The target was an ArsR family transcriptional regulator from Sphaerochaeta.

Target sequence: MNTIRLSDDKDLQVFMHPLRQRILTLLAIHGSMTPKQVADSLSMTSSSAKHHILKLVGLGTVEVDRTALINGITATYYKRTDATVSLGSVEGGSRAALAQNLLKEVQDGFFSQDRVLEDEGGHFRGDMLTGVLHLSAEEADELIGIIRSYIAFHEKIGTKTLPFVYSLVAYHA

Starting minibinder: SLLFDMSENDAYTEIFAFLKKLIDEGYSADEIERELKELAKKLIKEVKMSEEEEKSFLRTIKAGFKYVKRELERREQ

Backbone model:
């Protein structure tokens, strides 16, 4: 099983760190990165980036992907593991704080650039949707099952895929 | 994936993480279905789900896998 359950407060604090969350997002977008590439992207030192990456390695969310020679120097590429992180055992206040931070990052990413609804080829580029559905318990089970399966089917980087950032908050009111 | 499920029941997390693993490793629809059925049976016993929880859990898994099966069959064409 590739599920990480964060029940220990120290592991939760490692995971919740805002810079480590940004590193996880960068790795989801780019696949794998060296500490220098992460550092350049987040405007920090390579040693600081490596420190954060190694904390995520210890947690099981990041692993070594490969090594390569760059300008005669061996560089290590890190990638996300295929683990799913579950917060179901985390107390409500800490979960809410992390959720607020992650939703803010998604919103900031969405609003950080000029957005058009469609790209130059007429394909969906981005939108933010809210609303209320009226579903039976059975219909909600079906919807969530399909959504979770769709996500599972498409989380791997493909040859003709582009990163697609999402968040989903859905519940019976 | 990051799951903010308010439920203390991690069975959904295990099933869909396992589904992703088998899809990524290239298992056939029949192989995935068989493995998901076995894992689901284990999780129902381990978590000691109520009758209503079990029905909801199985319905969610069935709906999700029905989508996956359709998509895997589409890829074989």
């Amino acid at each position: 099983m590739n599920t990480i359950r964060l029940s220990d407060d120290k592991d939760l604090q490692v995971f919740m760190h805002p810079l480590r969350q940004r590193i996880l997002t960068l790795l989801a977008i780019h696949g794998s990165m060296t500490p220098k590439q992460v550092a350049d992207s987040l405007s920090m030192t390579s040693s600081s980036a490596k420190h954060h990456i190694l904390k995520l390695v210890g947690l099981g969310t990041v692993e070594v992907d490969r090594t390569a020679l760059i300008n005669g120097i061996t560089a290590t590429y890190y990638k996300r593991t295929d683990a799913t992180v579950s917060l179901g055992s985390v107390e409500g206040g800490s979960r809410a704080a992390l959720a607020q931070n992650l939703l803010k990052e998604v919103q900031d990413g969405f609003f950080s650039q000029d957005r058009v609804l469609e790209d130059e080829g007429g394909h969906f580029r981005g939108d933010m949707l809210t609303g209320v559905l009226h579903l039976s318990a059975e219909e909600a089970d079906e919807l969530i099952g399909i959504i979770r399966s769709y996500i599972a089917f498409h989380e791997k980087i493909g040859t003709k895929t582009l990163p697609f950032v999402y968040s989903l908050v859905a519940y019976h009111a | 994936s990051l799951l903010f499920d308010m439920s203390e029941n991690d069975a959904y997390t295990e099933i869909f993480a396992f589904l992703k693993k088998l899809i990524d490793e290239g298992y056939s629809a029949d192989e995935i279905e068989r493995e998901l059925k076995e894992l689901a049976k284990k999780l129902i016993k381990e978590v000691k789900m109520s009758e209503e929880e079990e029905k909801s859990f199985l319905r969610t898994i069935k709906a999700g896998f029905k989508y996956v099966k359709r998509e895997l069959e589409r890829r074989e064409q």

Every structure and every effect on binding described here was computed rather than measured.

## Candidate 1: T60F

The swap T60F, in the binder's third helix, was predicted to diminish binding sharply. Threonine had rested against target I144, and phenylalanine reached G145 and R148 as well, while binder F16 shifted its contacts. The ring may have been too bulky for a spot where helices lay close together. The starting design remained the running best.

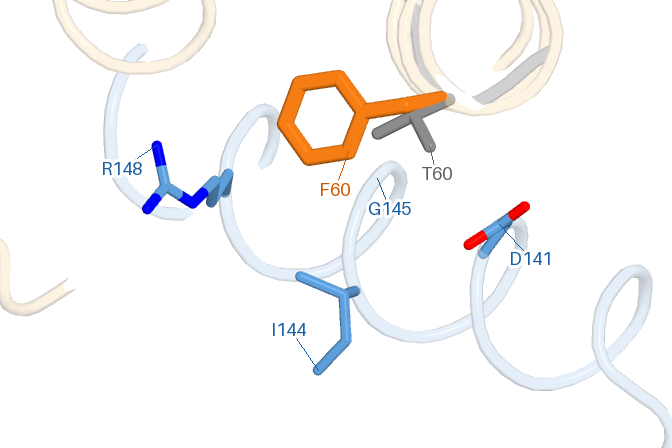
T60F beside target I144, G145 and R148, with the old side chain gray, the new one orange and target residues blue. The close-ups each come from a single predicted structure, whose polar contacts are dashed; a bond that most other predictions lack is treated as absent in the text.

## Candidate 2: F4Y and D10E

Together, F4Y and D10E outperformed the running best in silico. In the binder's N-terminal loop, F4 had lain against target L87, L98, A99 and L102. Tyrosine kept L102, moved onto F15 and V85, and hydrogen-bonded to Q21, a plausible use for a greasy ring with a polar tip. Binder D5 also gained backbone hydrogen bonds to target V85 and L87.

In the first helix, E10 preserved the salt bridge to target R5 and traded a hydrogen bond with S86 for one with S89. Neither swap could be credited alone, and both were carried forward.

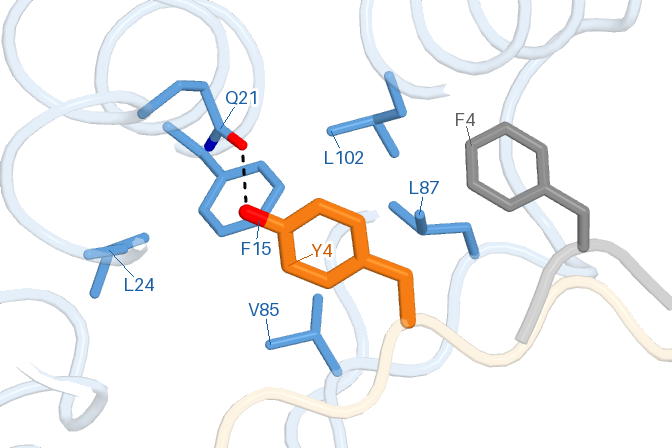
F4Y among target F15, Q21, V85, L87 and L102, with the old binder laid onto the new pose.

## Candidate 3: S1H and R59N

The pair S1H and R59N was predicted to be harmful. At the binder's tip, histidine added contact with target D82 but replaced serine's hydrogen bond to E155 with simple packing. In the third helix, neutral asparagine gave up arginine's salt bridge to target D141 and its contact with E138. The lost charge was a likely cost, though the swaps were not separated.

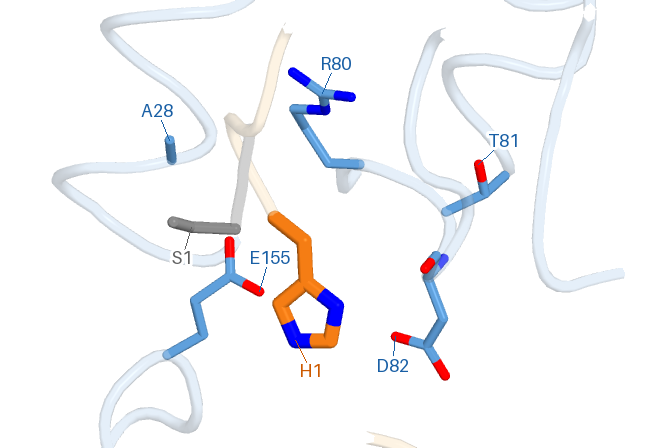
S1H near target R80, D82 and E155.

## Candidate 4: F16E

F16E, in the first helix, underperformed badly in silico. Phenylalanine had leaned on target R148; glutamate did too, and added a salt bridge, while binder I23 lost touch with target A152. The new charge pair apparently could not repay the loss of a broad nonpolar surface.

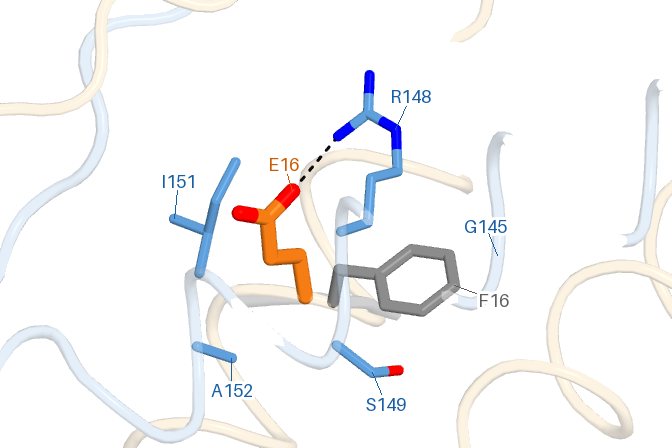
F16E beside target R148, S149 and A152.

## Candidate 5: E8L

A large drop in binding was predicted for E8L. This loop glutamate had formed a salt bridge with target R95, whereas leucine found no lasting partner. The pose shifted, and binder L3 lost its hold on target T84 and V85, suggesting that the charge pair had helped anchor the loop.

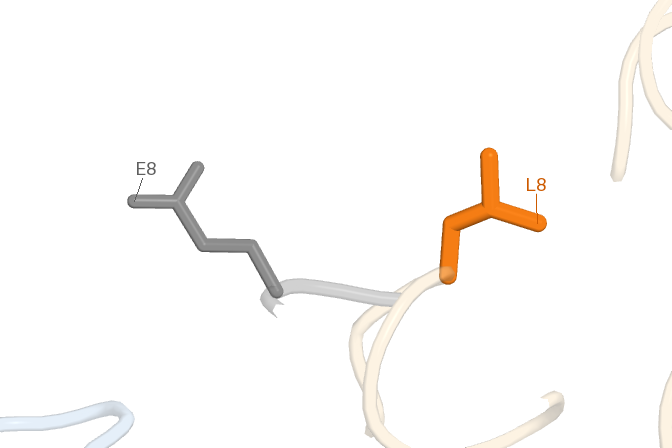
E8L with the old binder laid onto the new pose and no target residue near enough to draw.

## Candidate 6: R59Y and E71V

Combining R59Y and E71V in the third helix was predicted to be very harmful. Tyrosine lay against target E138, D141 and E142 but could not reproduce arginine's salt bridge to D141. Valine touched target F153, as glutamate had. An acidic patch again lost its positive partner, although valine's lower helix propensity may also have mattered.

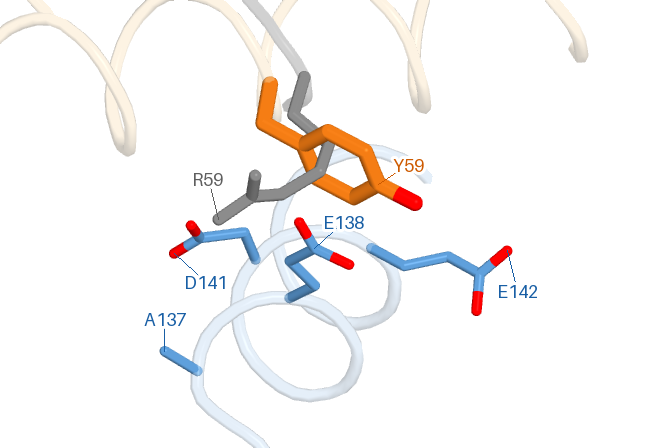
R59Y facing target E138, D141 and E142.

## Candidate 7: L3R

The loop swap L3R underperformed the running best in silico. Arginine retained leucine's packing on target T84 and its backbone hydrogen bond with V85, and added a salt bridge to E155. The contacts did not explain the setback; perhaps a compact nonpolar side chain suited this edge of the target's strand better.

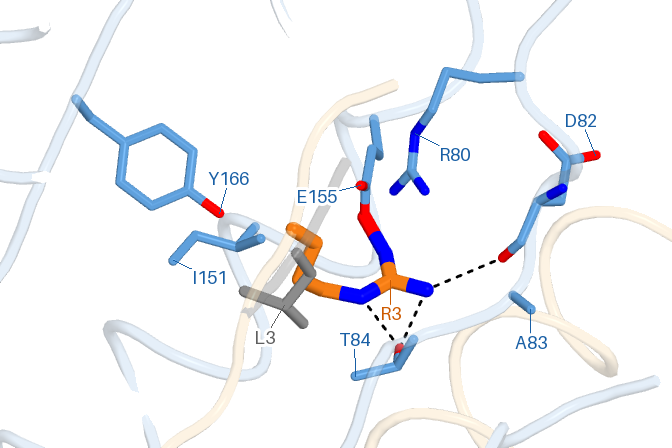
L3R near target T84 and E155.

## Candidate 8: E10V

E10V was predicted to be harmless, with no real gain either. Valine only grazed target R5, S86 and S89, giving up glutamate's salt bridge and hydrogen bond. Those polar links therefore seemed dispensable, and the running best kept E10.

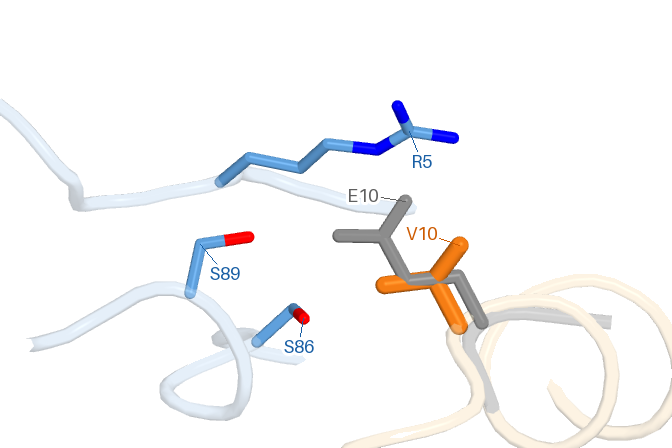
E10V near target R5, S86 and S89.

## Candidate 9: M6D

M6D was predicted to diminish binding. In the running best, this loop methionine had nestled among target L87, R95, L98 and A99. Aspartate held no consistent contact, and binder L3 lost its backbone pairing with target V85. A short, charged side chain was probably a poor match for this largely hydrophobic pocket.

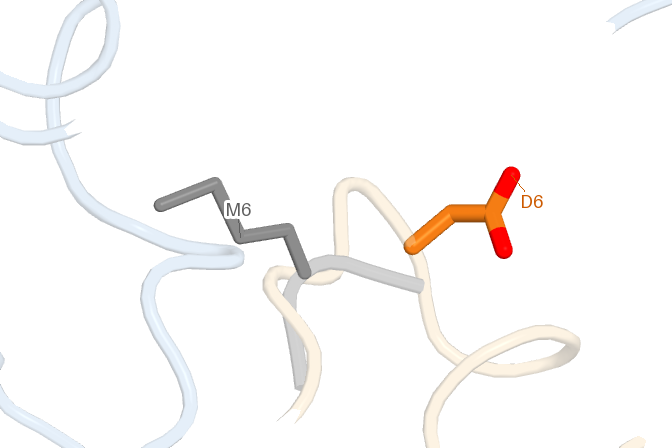
M6D with the old binder laid onto the new pose and no target residue within drawing range.

## Candidate 10: E8W

With E8W, the binder underperformed in silico. Tryptophan lost the salt bridge to target R95 and settled on nothing else, while binder M6 slipped off target L98. As with leucine, nonpolar bulk seemed no substitute for the negative charge.

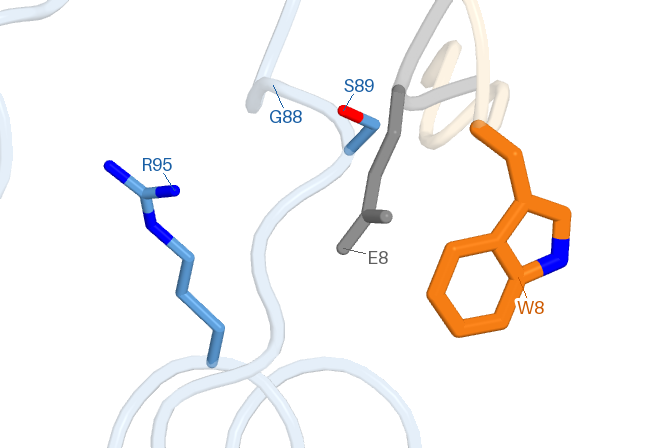
E8W near target G88, S89 and R95.

## Candidate 11: M6F

M6F was predicted to boost binding. Phenylalanine kept methionine's contacts with target L87, R95 and A99, reached L102 in place of L98, and made a backbone hydrogen bond to R95. The rigid ring probably filled the pocket better than the flexible chain had. This swap joined F4Y and D10E in the running best.

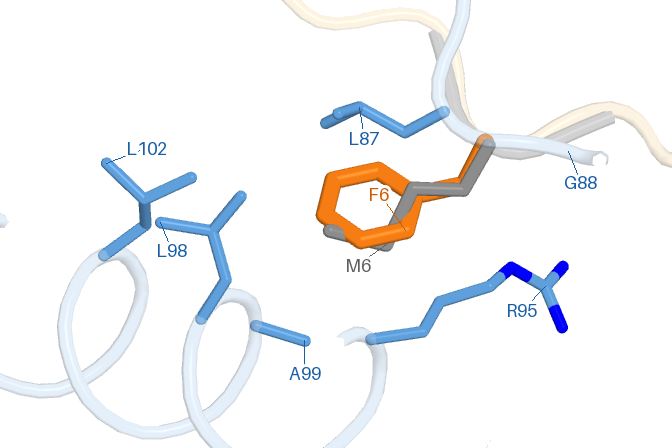
M6F among target L87, R95, L98, A99 and L102.

## Candidate 12: Y4E and R75K

Y4E with R75K underperformed by a wide margin in silico. Glutamate abandoned tyrosine's contacts with target F15, V85, L102 and Q21, and binder L3 and D5 lost their backbone pairing with the target. At the end of the third helix, lysine still rested on target F153, as arginine had. Placing a charge at a hydrophobic site was the likelier cause, though it was not tested alone.

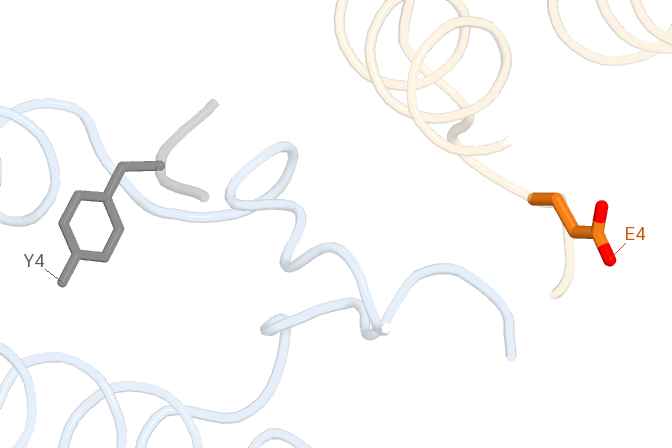
Y4E with the old binder laid onto the new pose and no target residue close enough to show.

## Candidate 13: Y4V and F6L

The loop swaps Y4V and F6L were jointly predicted to be harmful. Valine still touched target F15 and L102 but lost V85 and the hydrogen bond to Q21. Leucine stayed in the pocket, touching target L98 but no longer L102. Hydrophobicity alone seemed insufficient, with at least one of the rings needed for a good fit.

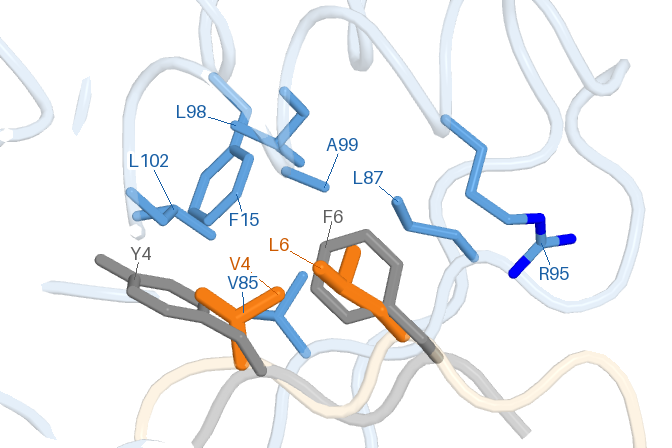
Y4V and F6L among target F15, V85, L87, L98 and L102.

## Candidate 14: F65Y

F65Y, in the third helix, left predicted binding essentially unchanged. Both rings merely brushed target S149, so the added hydroxyl apparently had little to engage. The swap was not kept.

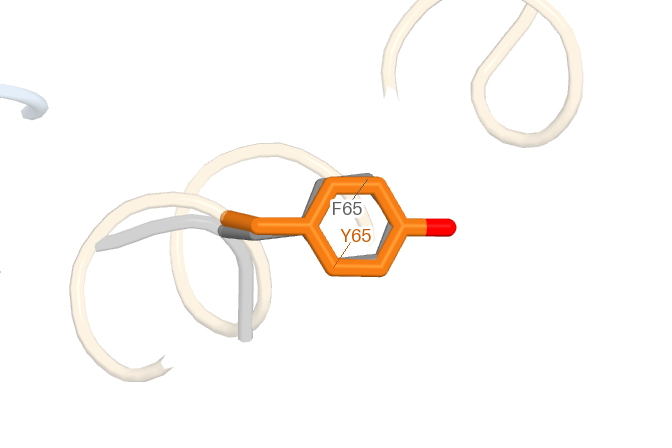
F65Y, with no target residue near enough to draw.

## Candidate 15: D5F

For D5F, the prediction was a steep loss of binding. Aspartate had formed a salt bridge with target R148 while its backbone paired with V85 and L87. Phenylalanine lost all of this and only skimmed L87, and binder F6 and E8 lost their polar links to target R95. The aspartate had probably helped hold the whole loop in place.

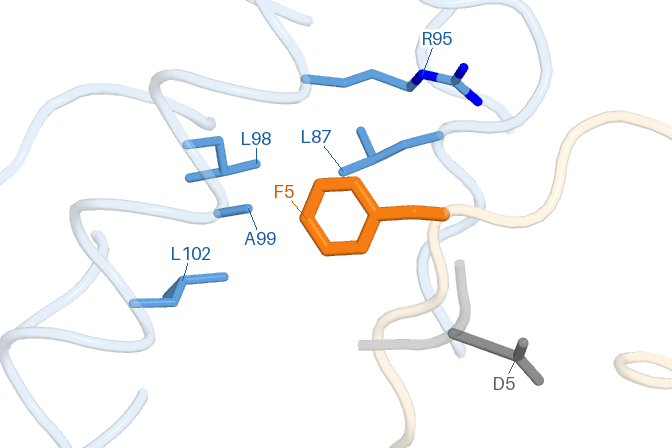
D5F near target L87, R95 and L102, with the old binder laid onto the new pose.

## Candidate 16: E8Y and R75I

E8Y combined with R75I underperformed in silico. Tyrosine stayed against target R95 but offered a hydrogen bond in place of the salt bridge, while isoleucine kept arginine's contact with target F153. The result fitted a preference for negative charge at binder position 8, although R75I may have contributed.

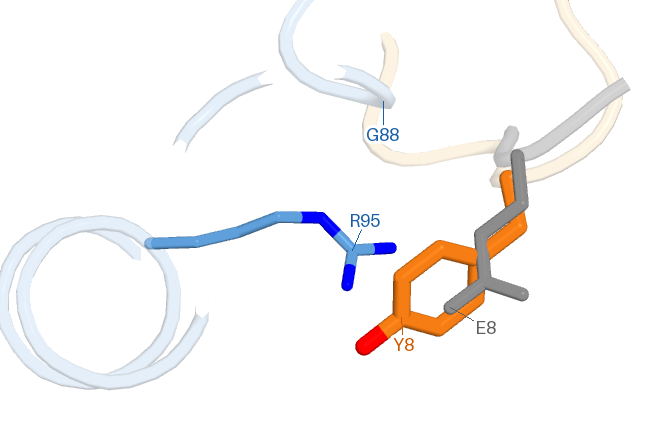
E8Y beside target G88 and R95.

## The overall best design

Candidate 11, carrying F4Y, M6F and D10E, was the overall best. It far outperformed the starting design in silico, and its interface was modelled with confidence.

Final sequence: SLLYDFSENEAYTEIFAFLKKLIDEGYSADEIERELKELAKKLIKEVKMSEEEEKSFLRTIKAGFKYVKRELERREQ

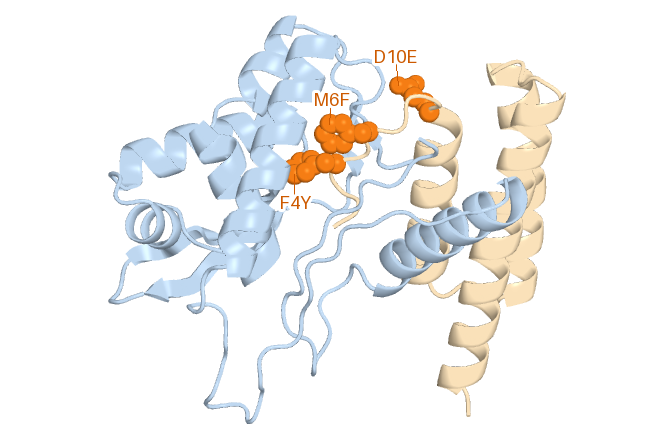
The final complex, with the target pale blue, the binder pale orange and the side chains that differ from the start as orange spheres.

## What the target wanted

The predictions favored an N-terminal binder loop whose backbone paired with target V85 and L87, with leucine at position 3 and aromatic rings at 4 and 6. Binder Y4 suited target F15, V85, L102 and Q21, and F6 suited the pocket around L87, A99 and L102. Acidic residues did best at binder positions 5 and 8, facing target R148 and R95.

Along the binder's helices, the predictions favored nonpolar F16 against target R148, small T60 against I144 and, less certainly, positive R59 against D141. Binder positions 10 and 65 tolerated the swaps tried. The changes to avoid were charges at hydrophobic positions, even when they added a salt bridge, loss of the loop's acidic anchors, and a bulky ring at position 60.